# A minibinder against a folate-pathway kinase

The starting design was an 82-residue minibinder that laid its first strand alongside the last strand of its target, with helices and loops gathered around that pairing. The target was 2-amino-4-hydroxy-6-hydroxymethyldihydropteridine diphosphokinase from Eubacteriales, an enzyme of folate synthesis.

The target sequence: MKAEEAYIALGSNIGNRFENIQNAIKAISMIENTTVIKLSKIYETDPVGYVEQDKFLNMVVKIKTGLDPWALLERLQNIEIMLKRERTIRWGPRTIDLDILTYDDLVLNHPKLTIPHPEMLKRAFVLIPLRDIDPNIKFNGIGIDDYIKNCSDRHTVVLYKAFI

The starting binder: QNKNGIYVFVDAELWEELKKIMREYGITEEELREELLKVIAEQPENIRKKVAKQDESEENKELIKEILKEVVEKLKKKKAAQ

This is the structural model for those sequences.
């Protein structure tokens, strides 16, 4: 029927972080019925909640997809596994983190998948890259710039690489 | 923007330099990207493959810088002719 639009957050803080991000973008572009249509800049950020982790590289991509949200989630989880996500520490850091932020206007509240992502409006490392590709997006009638200025982490988000 | 084209990532320092030049000469991001794609297309195949790979080696970083220097010089000339 209609292809759906989604924003996907990418994060990496282990190994060659930029290479991991590039491999993830390539892998997302290979998902069936799915096209990457916009890329944000890449930012370096301090980790949230885990003092002993290295700094993240974070970005957001916009995709157009024919997959439903559950199929999309499965494909993203498979990419995380394929890119050598090690489970030597069950709750430890991953090579790449891929999260669905939004899926069109869908509101989904399920233990295994919540859309819009429940923490995105509190995280500048998500919102600043998202603003690169959708500067006029609103949540609850409030513009993204207003959410960003209220994020406690906004000053830790530093440009790492620009996209041309 | 991200359709069928090569994506070129530049580090933050180079990006700040580019933005200063773009402001000085009235170069838009669209103009920068259009000229970049033309310059890349003019390169030999081995250079185009290295640009597409975009590893963080010093060799590749210098390659990207040289390509961007050519892009900027061409755009400066275009602006001077206006």
């Amino acid at each position: 029927m209609k292809a759906e639009e989604a924003y996907i957050a990418l994060g990496s803080n282990i190994g060659n972080r930029f290479e991991n991000i590039q491999n993830a973008i390539k892998a997302i572009s290979m998902i069936e019925n799915t096209t990457v249509i916009k890329l944000s800049k890449i930012y370096e950020t301090d980790p949230v909640g885990y003092v002993e982790q290295d700094k993240f590289l974070n970005m957001v991509v916009k995709i157009k997809t024919g997959l439903d949200p559950w199929a999309l989630l499965e494909r993203l989880q498979n990419i995380e596994i394929m890119l050598k996500r090690e489970r030597t520490i069950r709750w430890g850091p991953r090579t790449i983190d891929l999260d669905i932020l939004t899926y069109d206007d869908l509101v989904l509240n399920h233990p295994k998948l919540t859309i819009p992502h429940p923490e995105m409006l509190k995280r500048a490392f998500v919102l600043i890259p998202l603003r690169d590709i959708d500067p006029n997006i609103k949540f609850n009638g409030i513009g993204i710039d207003d959410y960003i200025k209220n994020c406690s982490d906004r000053h830790t988000v530093v440009l790492y690489k620009a996209f041309i | 923007q991200n359709k069928n084209g090569i994506y070129v990532f530049v580090d933050a320092e180079l990006w700040e330099e580019l933005k200063k030049i773009m402001r000085e000469y009235g170069i838009t991001e669209e103009e920068l990207r259009e000229e970049l794609l033309k310059v890349i297309a003019e390169q030999p195949e081995n250079i185009r493959k290295k640009v597409a790979k975009q590893d963080e080696s010093e060799e590749n970083k210098e390659l990207i810088k040289e390509i961007l220097k050519e892009v900027v010089e061409k755009l400066k000339k275009k602006k001077a002719a206006q």

Let's take a walk across the interface. Binder residues V8, V10 and A12 made backbone hydrogen bonds with target residues I164, A162 and Y160, respectively. The binder's Y7 lay against the target's L39 and F163, and its F9 sat among the target's F18, I42, K161 and F163. Its second helix leaned on I164, the last residue of the target chain, while its loop residue E56 paired with the target's K161.

Every structure and effect you'll meet here came from computational predictions assessed at the interface, and none was measured. Each mutant was made from the best design so far, and mutations always name binder residues.

## The helices around the paired strands

We began with A12->V. Besides its backbone bond, this alanine in the first helix touched the target's L159. The mutation likely left complex formation unaffected, according to the prediction. Valine touched both L159 and Y160 of the target but lost the hydrogen bond, so perhaps gain and loss cancelled. Alanine stayed.

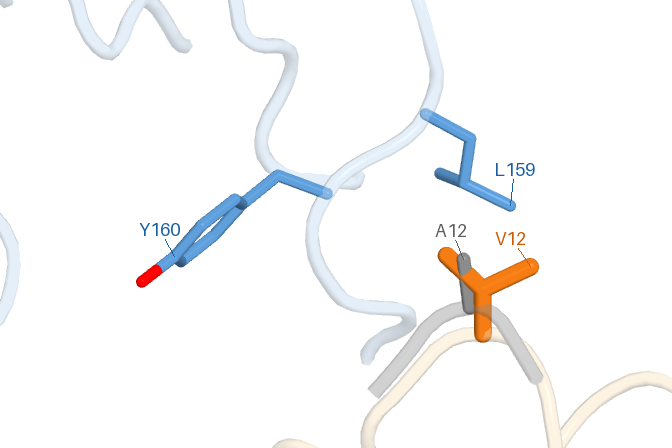
A12->V beside target L159 and Y160, with the old side chain in gray, the new one in orange and target residues in blue. Each close-up shows one of several predicted models, with close polar atoms joined by dashes; the discussion ignores those that don't recur across predictions.

Next came L36->Y, in the second helix, where leucine rested against the target's I164. What this did to predicted binding was leave it about as it was. Tyrosine still met I164, which now touched the binder's V8 instead of V10. There seemed to be room for a ring but no reward for one, and leucine stayed.

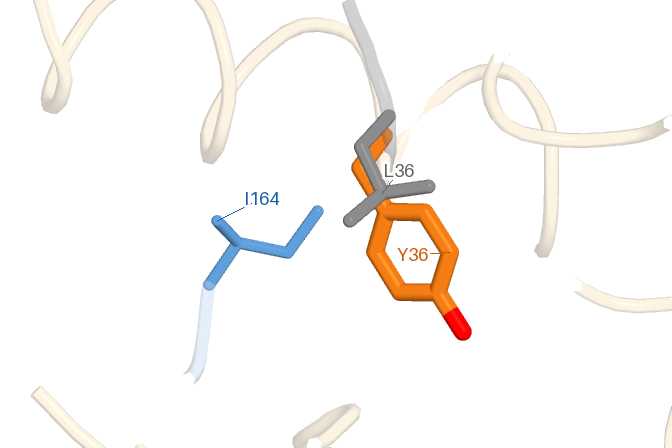
L36->Y beside target I164.

One turn back along that helix was R33->I. The arginine lay against the target's I164 and hydrogen-bonded to its backbone. Here was the takeaway: predicted binding deteriorated sharply. The mutant could not be placed on the target with confidence, so it gave us no reliable contacts. Isoleucine's side chain cannot donate a hydrogen bond, which may have cost the binder an anchor.

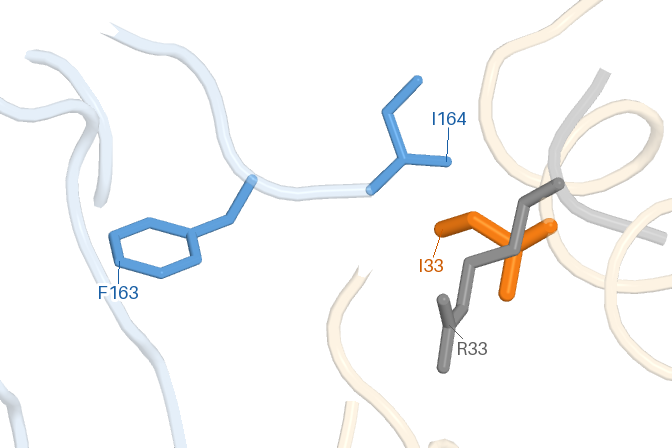
R33->I with target F163 and I164.

K53->S took us to the third helix, where lysine only grazed the target's Q22. Carrying this mutation, the modelled complex appeared about as stable as the best design so far. Serine made no lasting contact, although the binder's V10 now touched the target's A162. The lysine had probably contributed little, and the starting design stood.

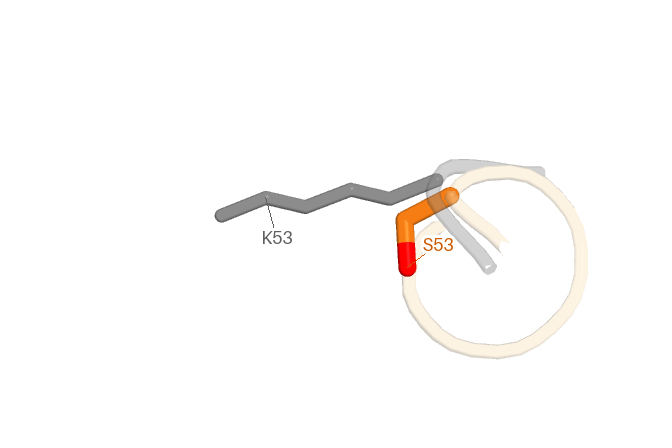
K53->S, with no target residue near enough to draw.

Then came R33->V, again replacing the arginine that held the target's I164. In this mutant, predicted binding was greatly diminished. Once more, no trustworthy placement emerged. Two branched hydrophobic residues had now fared alike, suggesting that the position needed arginine's reach, charge or hydrogen bonding. Both also suit a helix less well than arginine does, and these mutants could not separate those explanations.

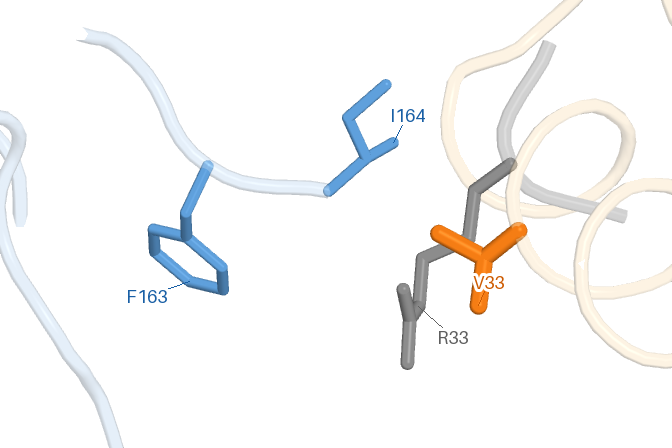
R33->V with target F163 and I164.

K50->G removed a third-helix lysine that had no persistent contact with the target. By the prediction, it likely favored complex formation, and this mutant became the best design so far. Glycine made no lasting contact either, while the binder's V10 shifted its packing from the target's I164 to A162. That hardly explained the gain, since the A162 contact had also appeared with K53->S to no benefit.

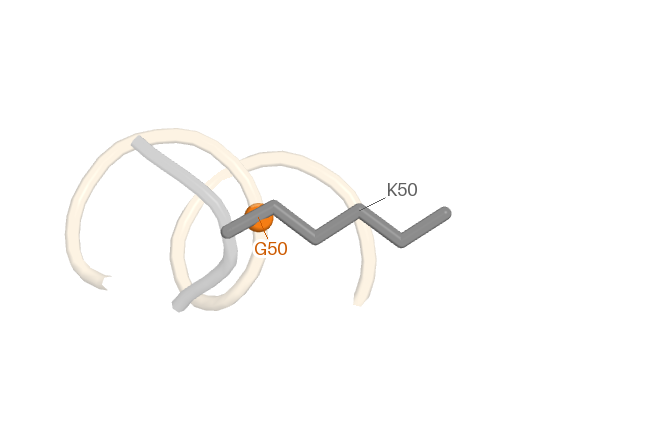
K50->G, with no target residue close enough to show.

With G50 in place, we came to E29->K, at a second-helix glutamate with no steady hold on the target. What this did to predicted binding was strengthen it. The lysine hydrogen-bonded to the backbone of the target's F163. Lysine can donate to a backbone carbonyl, which a charged glutamate cannot, so it plausibly gave the helix another tether alongside the binder's R33. The best design so far now carried both K50->G and E29->K.

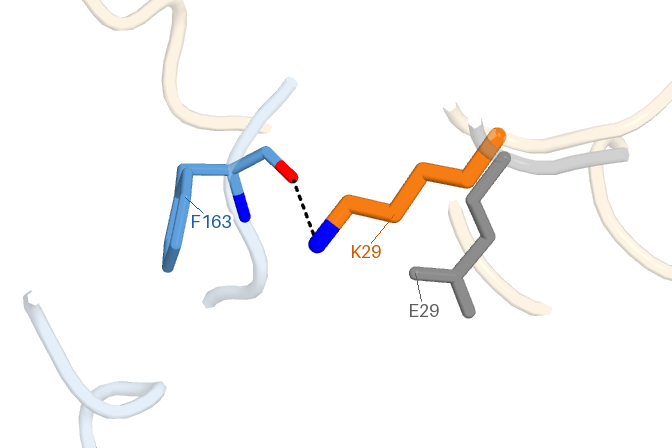
E29->K beside target F163.

## The strand and the segments flanking it

F9->L changed the strand residue whose ring sat among the target's F18, I42, K161 and F163. The takeaway here was that computed binding deteriorated badly. Leucine lost I42 while keeping the others, and the binder's Y7 came away from the target's L39. New contacts formed, from binder V10 to target I164, binder W15 to target L159 and binder Q54 to target Q22, but they did not compensate. Leucine was probably too small to fill this hydrophobic, partly aromatic patch.

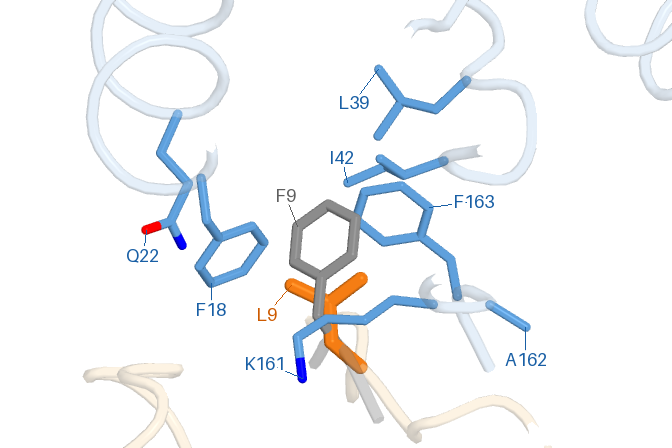
F9->L among target F18, Q22, L39, I42, K161, A162 and F163.

Q1->N shortened the binder's first residue, which in the best design so far touched the target's F163. With asparagine there, the predicted complex appeared about as stable as before. The contact was gone, which suggested that this touch from the end of the chain had been worth little. Glutamine was kept.

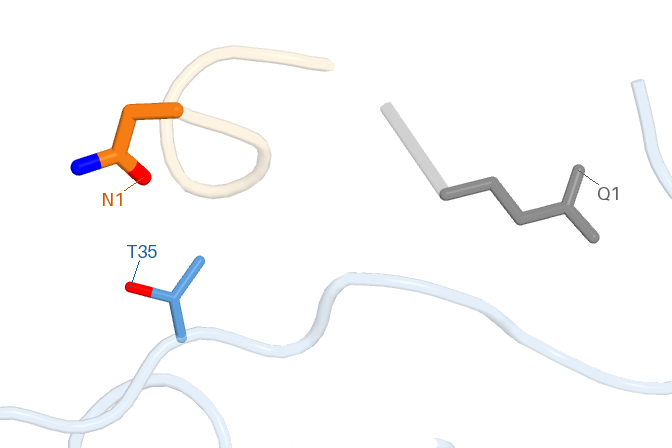
Q1->N with target T35, the old binder laid onto the new pose.

L18->Y lay in the first helix, where leucine just brushed the target's I164. This mutant showed diminished binding in the prediction. Tyrosine found no lasting contact with the target. So faint a lost contact explained little, though the larger ring may have disturbed the binder's own packing.

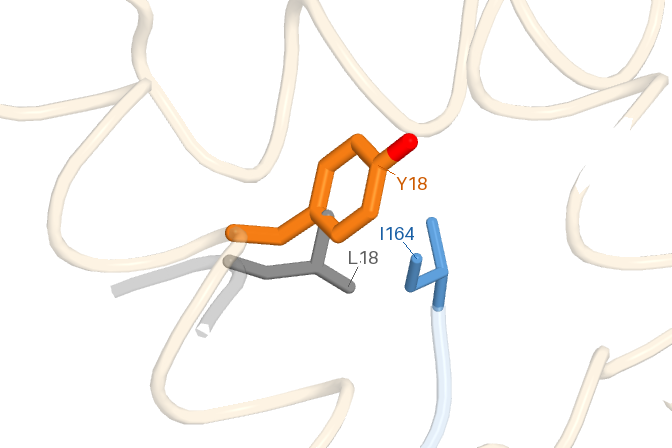
L18->Y near target I164.

## The loop after the third helix

E56->L replaced a glutamate that lay against the target's F18 and K161, hydrogen-bonded to Y160 and formed a salt bridge with K161. On the computed evidence, it likely disfavored complex formation, and by a wide margin. Leucine held none of those contacts, and a new touch between binder W15 and target L159 did not make up for them. The site appeared to need a carboxylate's charge and its ability to accept hydrogen bonds.

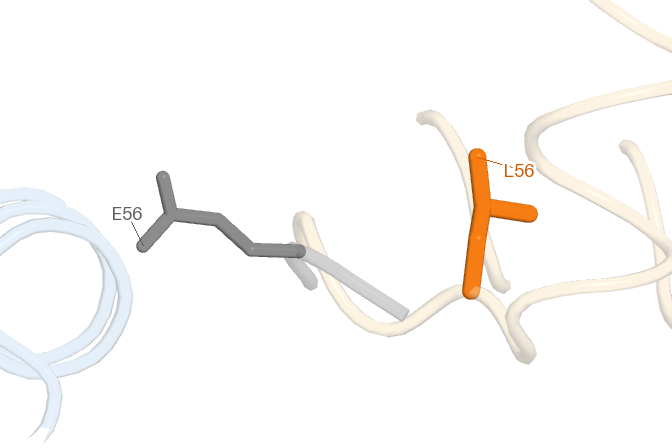
E56->L, with the old binder laid onto the new pose and no target residue near enough to draw.

Close by was Q54->L, at a glutamine that only skimmed the target's F18 and Q22. What this did to predicted binding was weaken it greatly. Yet leucine packed against Q22, so the contacts did not account for the loss. Perhaps a polar side chain better suited the loop's shape or its exposure to water.

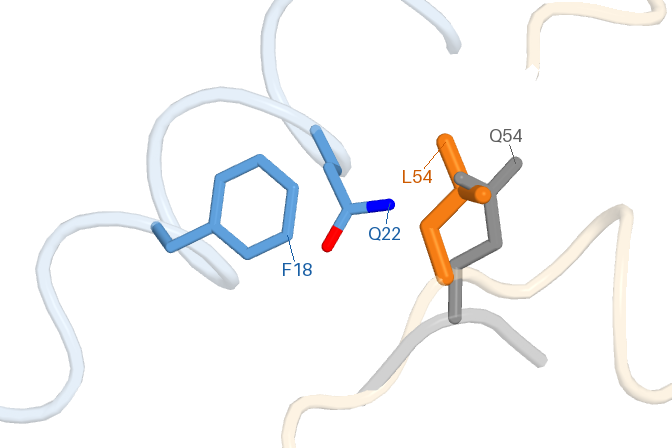
Q54->L beside target F18 and Q22.

## Back to the amino terminus, strand and helices

Q1->E put a negative charge on the terminal residue that touched the target's F163. The takeaway this time was that predicted binding held steady. Glutamate, like asparagine, let go of F163, adding to the case that this contact was dispensable. The mutation was not carried forward.

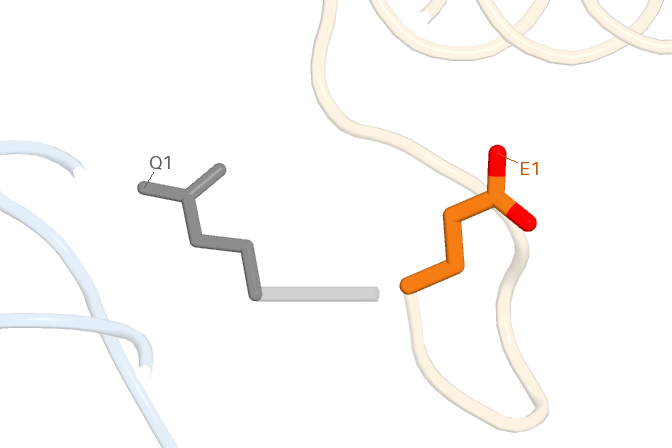
Q1->E, with the old binder overlaid on the new pose and no target residue close enough to show.

V8->L enlarged a strand residue whose backbone bonded to that of the target's I164. Carrying leucine, the modelled complex appeared about as stable as the best design so far. The hydrogen bond remained, presumably because a bond between backbones depends little on the side chain as long as the strand stays put. Valine was retained.

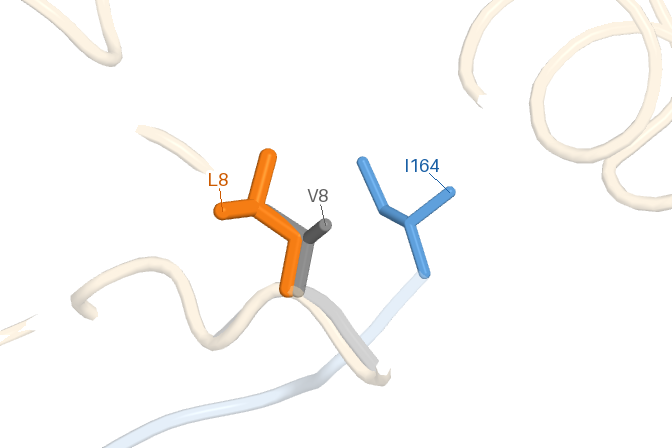
V8->L beside target I164.

K53->L revisited the third-helix lysine that grazed the target's Q22. In this mutant, predicted binding was preserved. Leucine made no lasting contact, just as serine had made none, so the position seemed to lie outside the working interface. Lysine stayed.

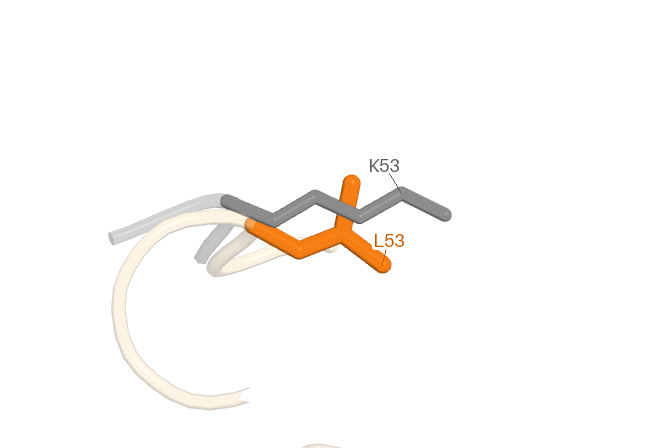
K53->L, with no target residue near enough to draw.

L18->Q put a polar side chain in place of the first-helix leucine that brushed the target's I164. The prediction was that it likely disfavored complex formation, and strongly. Glutamine had no steady contact with the target. The loss came despite a new salt bridge from binder D11 to target K161 and new packing of binder A12 against target Y160. Taken with the tyrosine mutant, this suggested that leucine's size and greasiness supported the binder's fold, though the contacts could not establish that.

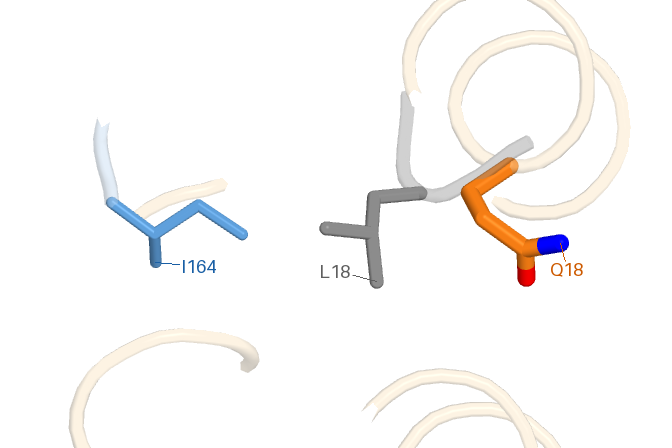
L18->Q near target I164.

## The whole interface

The best design overall carried K50->G and E29->K. It was predicted to bind far better than the start, and its interface was modelled with confidence.

The final binder: QNKNGIYVFVDAELWEELKKIMREYGITKEELREELLKVIAEQPENIRKGVAKQDESEENKELIKEILKEVVEKLKKKKAAQ

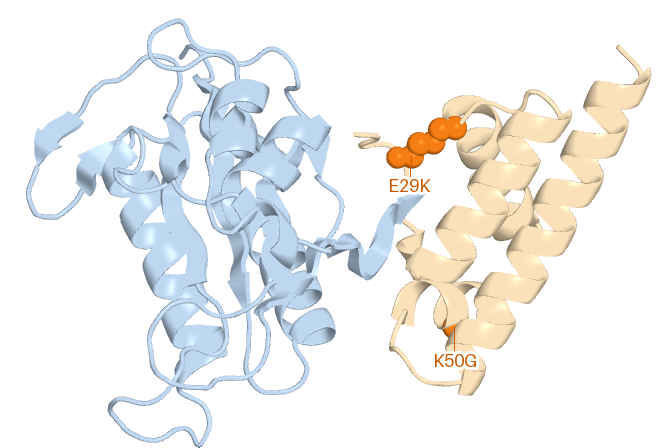
The whole final complex, with the target in pale blue, the binder in pale orange and the side chains that differ from the start, at K50->G and E29->K, as orange spheres.

So what did this target want? The predictions favored a binder that paired with the target's last strand through the backbones of V8, V10 and A12, and that set an aromatic ring, F9, among the target's F18, I42, K161 and F163. They favored long, positively charged hydrogen-bond donors at binder positions 29 and 33, reaching the backbone of the target's F163 and I164, and an acidic residue at position 56 facing the target's K161. The binder's L32 and L36 supplied hydrophobic packing around the target's I164.

For less evident reasons, the predictions also preferred glycine to lysine at binder position 50, and favored keeping leucine at 18 and glutamine at 54. Binder positions 1, 8, 12, 36 and 53 tolerated the mutations tried. The changes to avoid were trading the binder's R33 or E56 for a hydrophobic residue and shrinking its F9. And as its L18 and Q54 suggested, a residue that scarcely met the target was not necessarily free to change.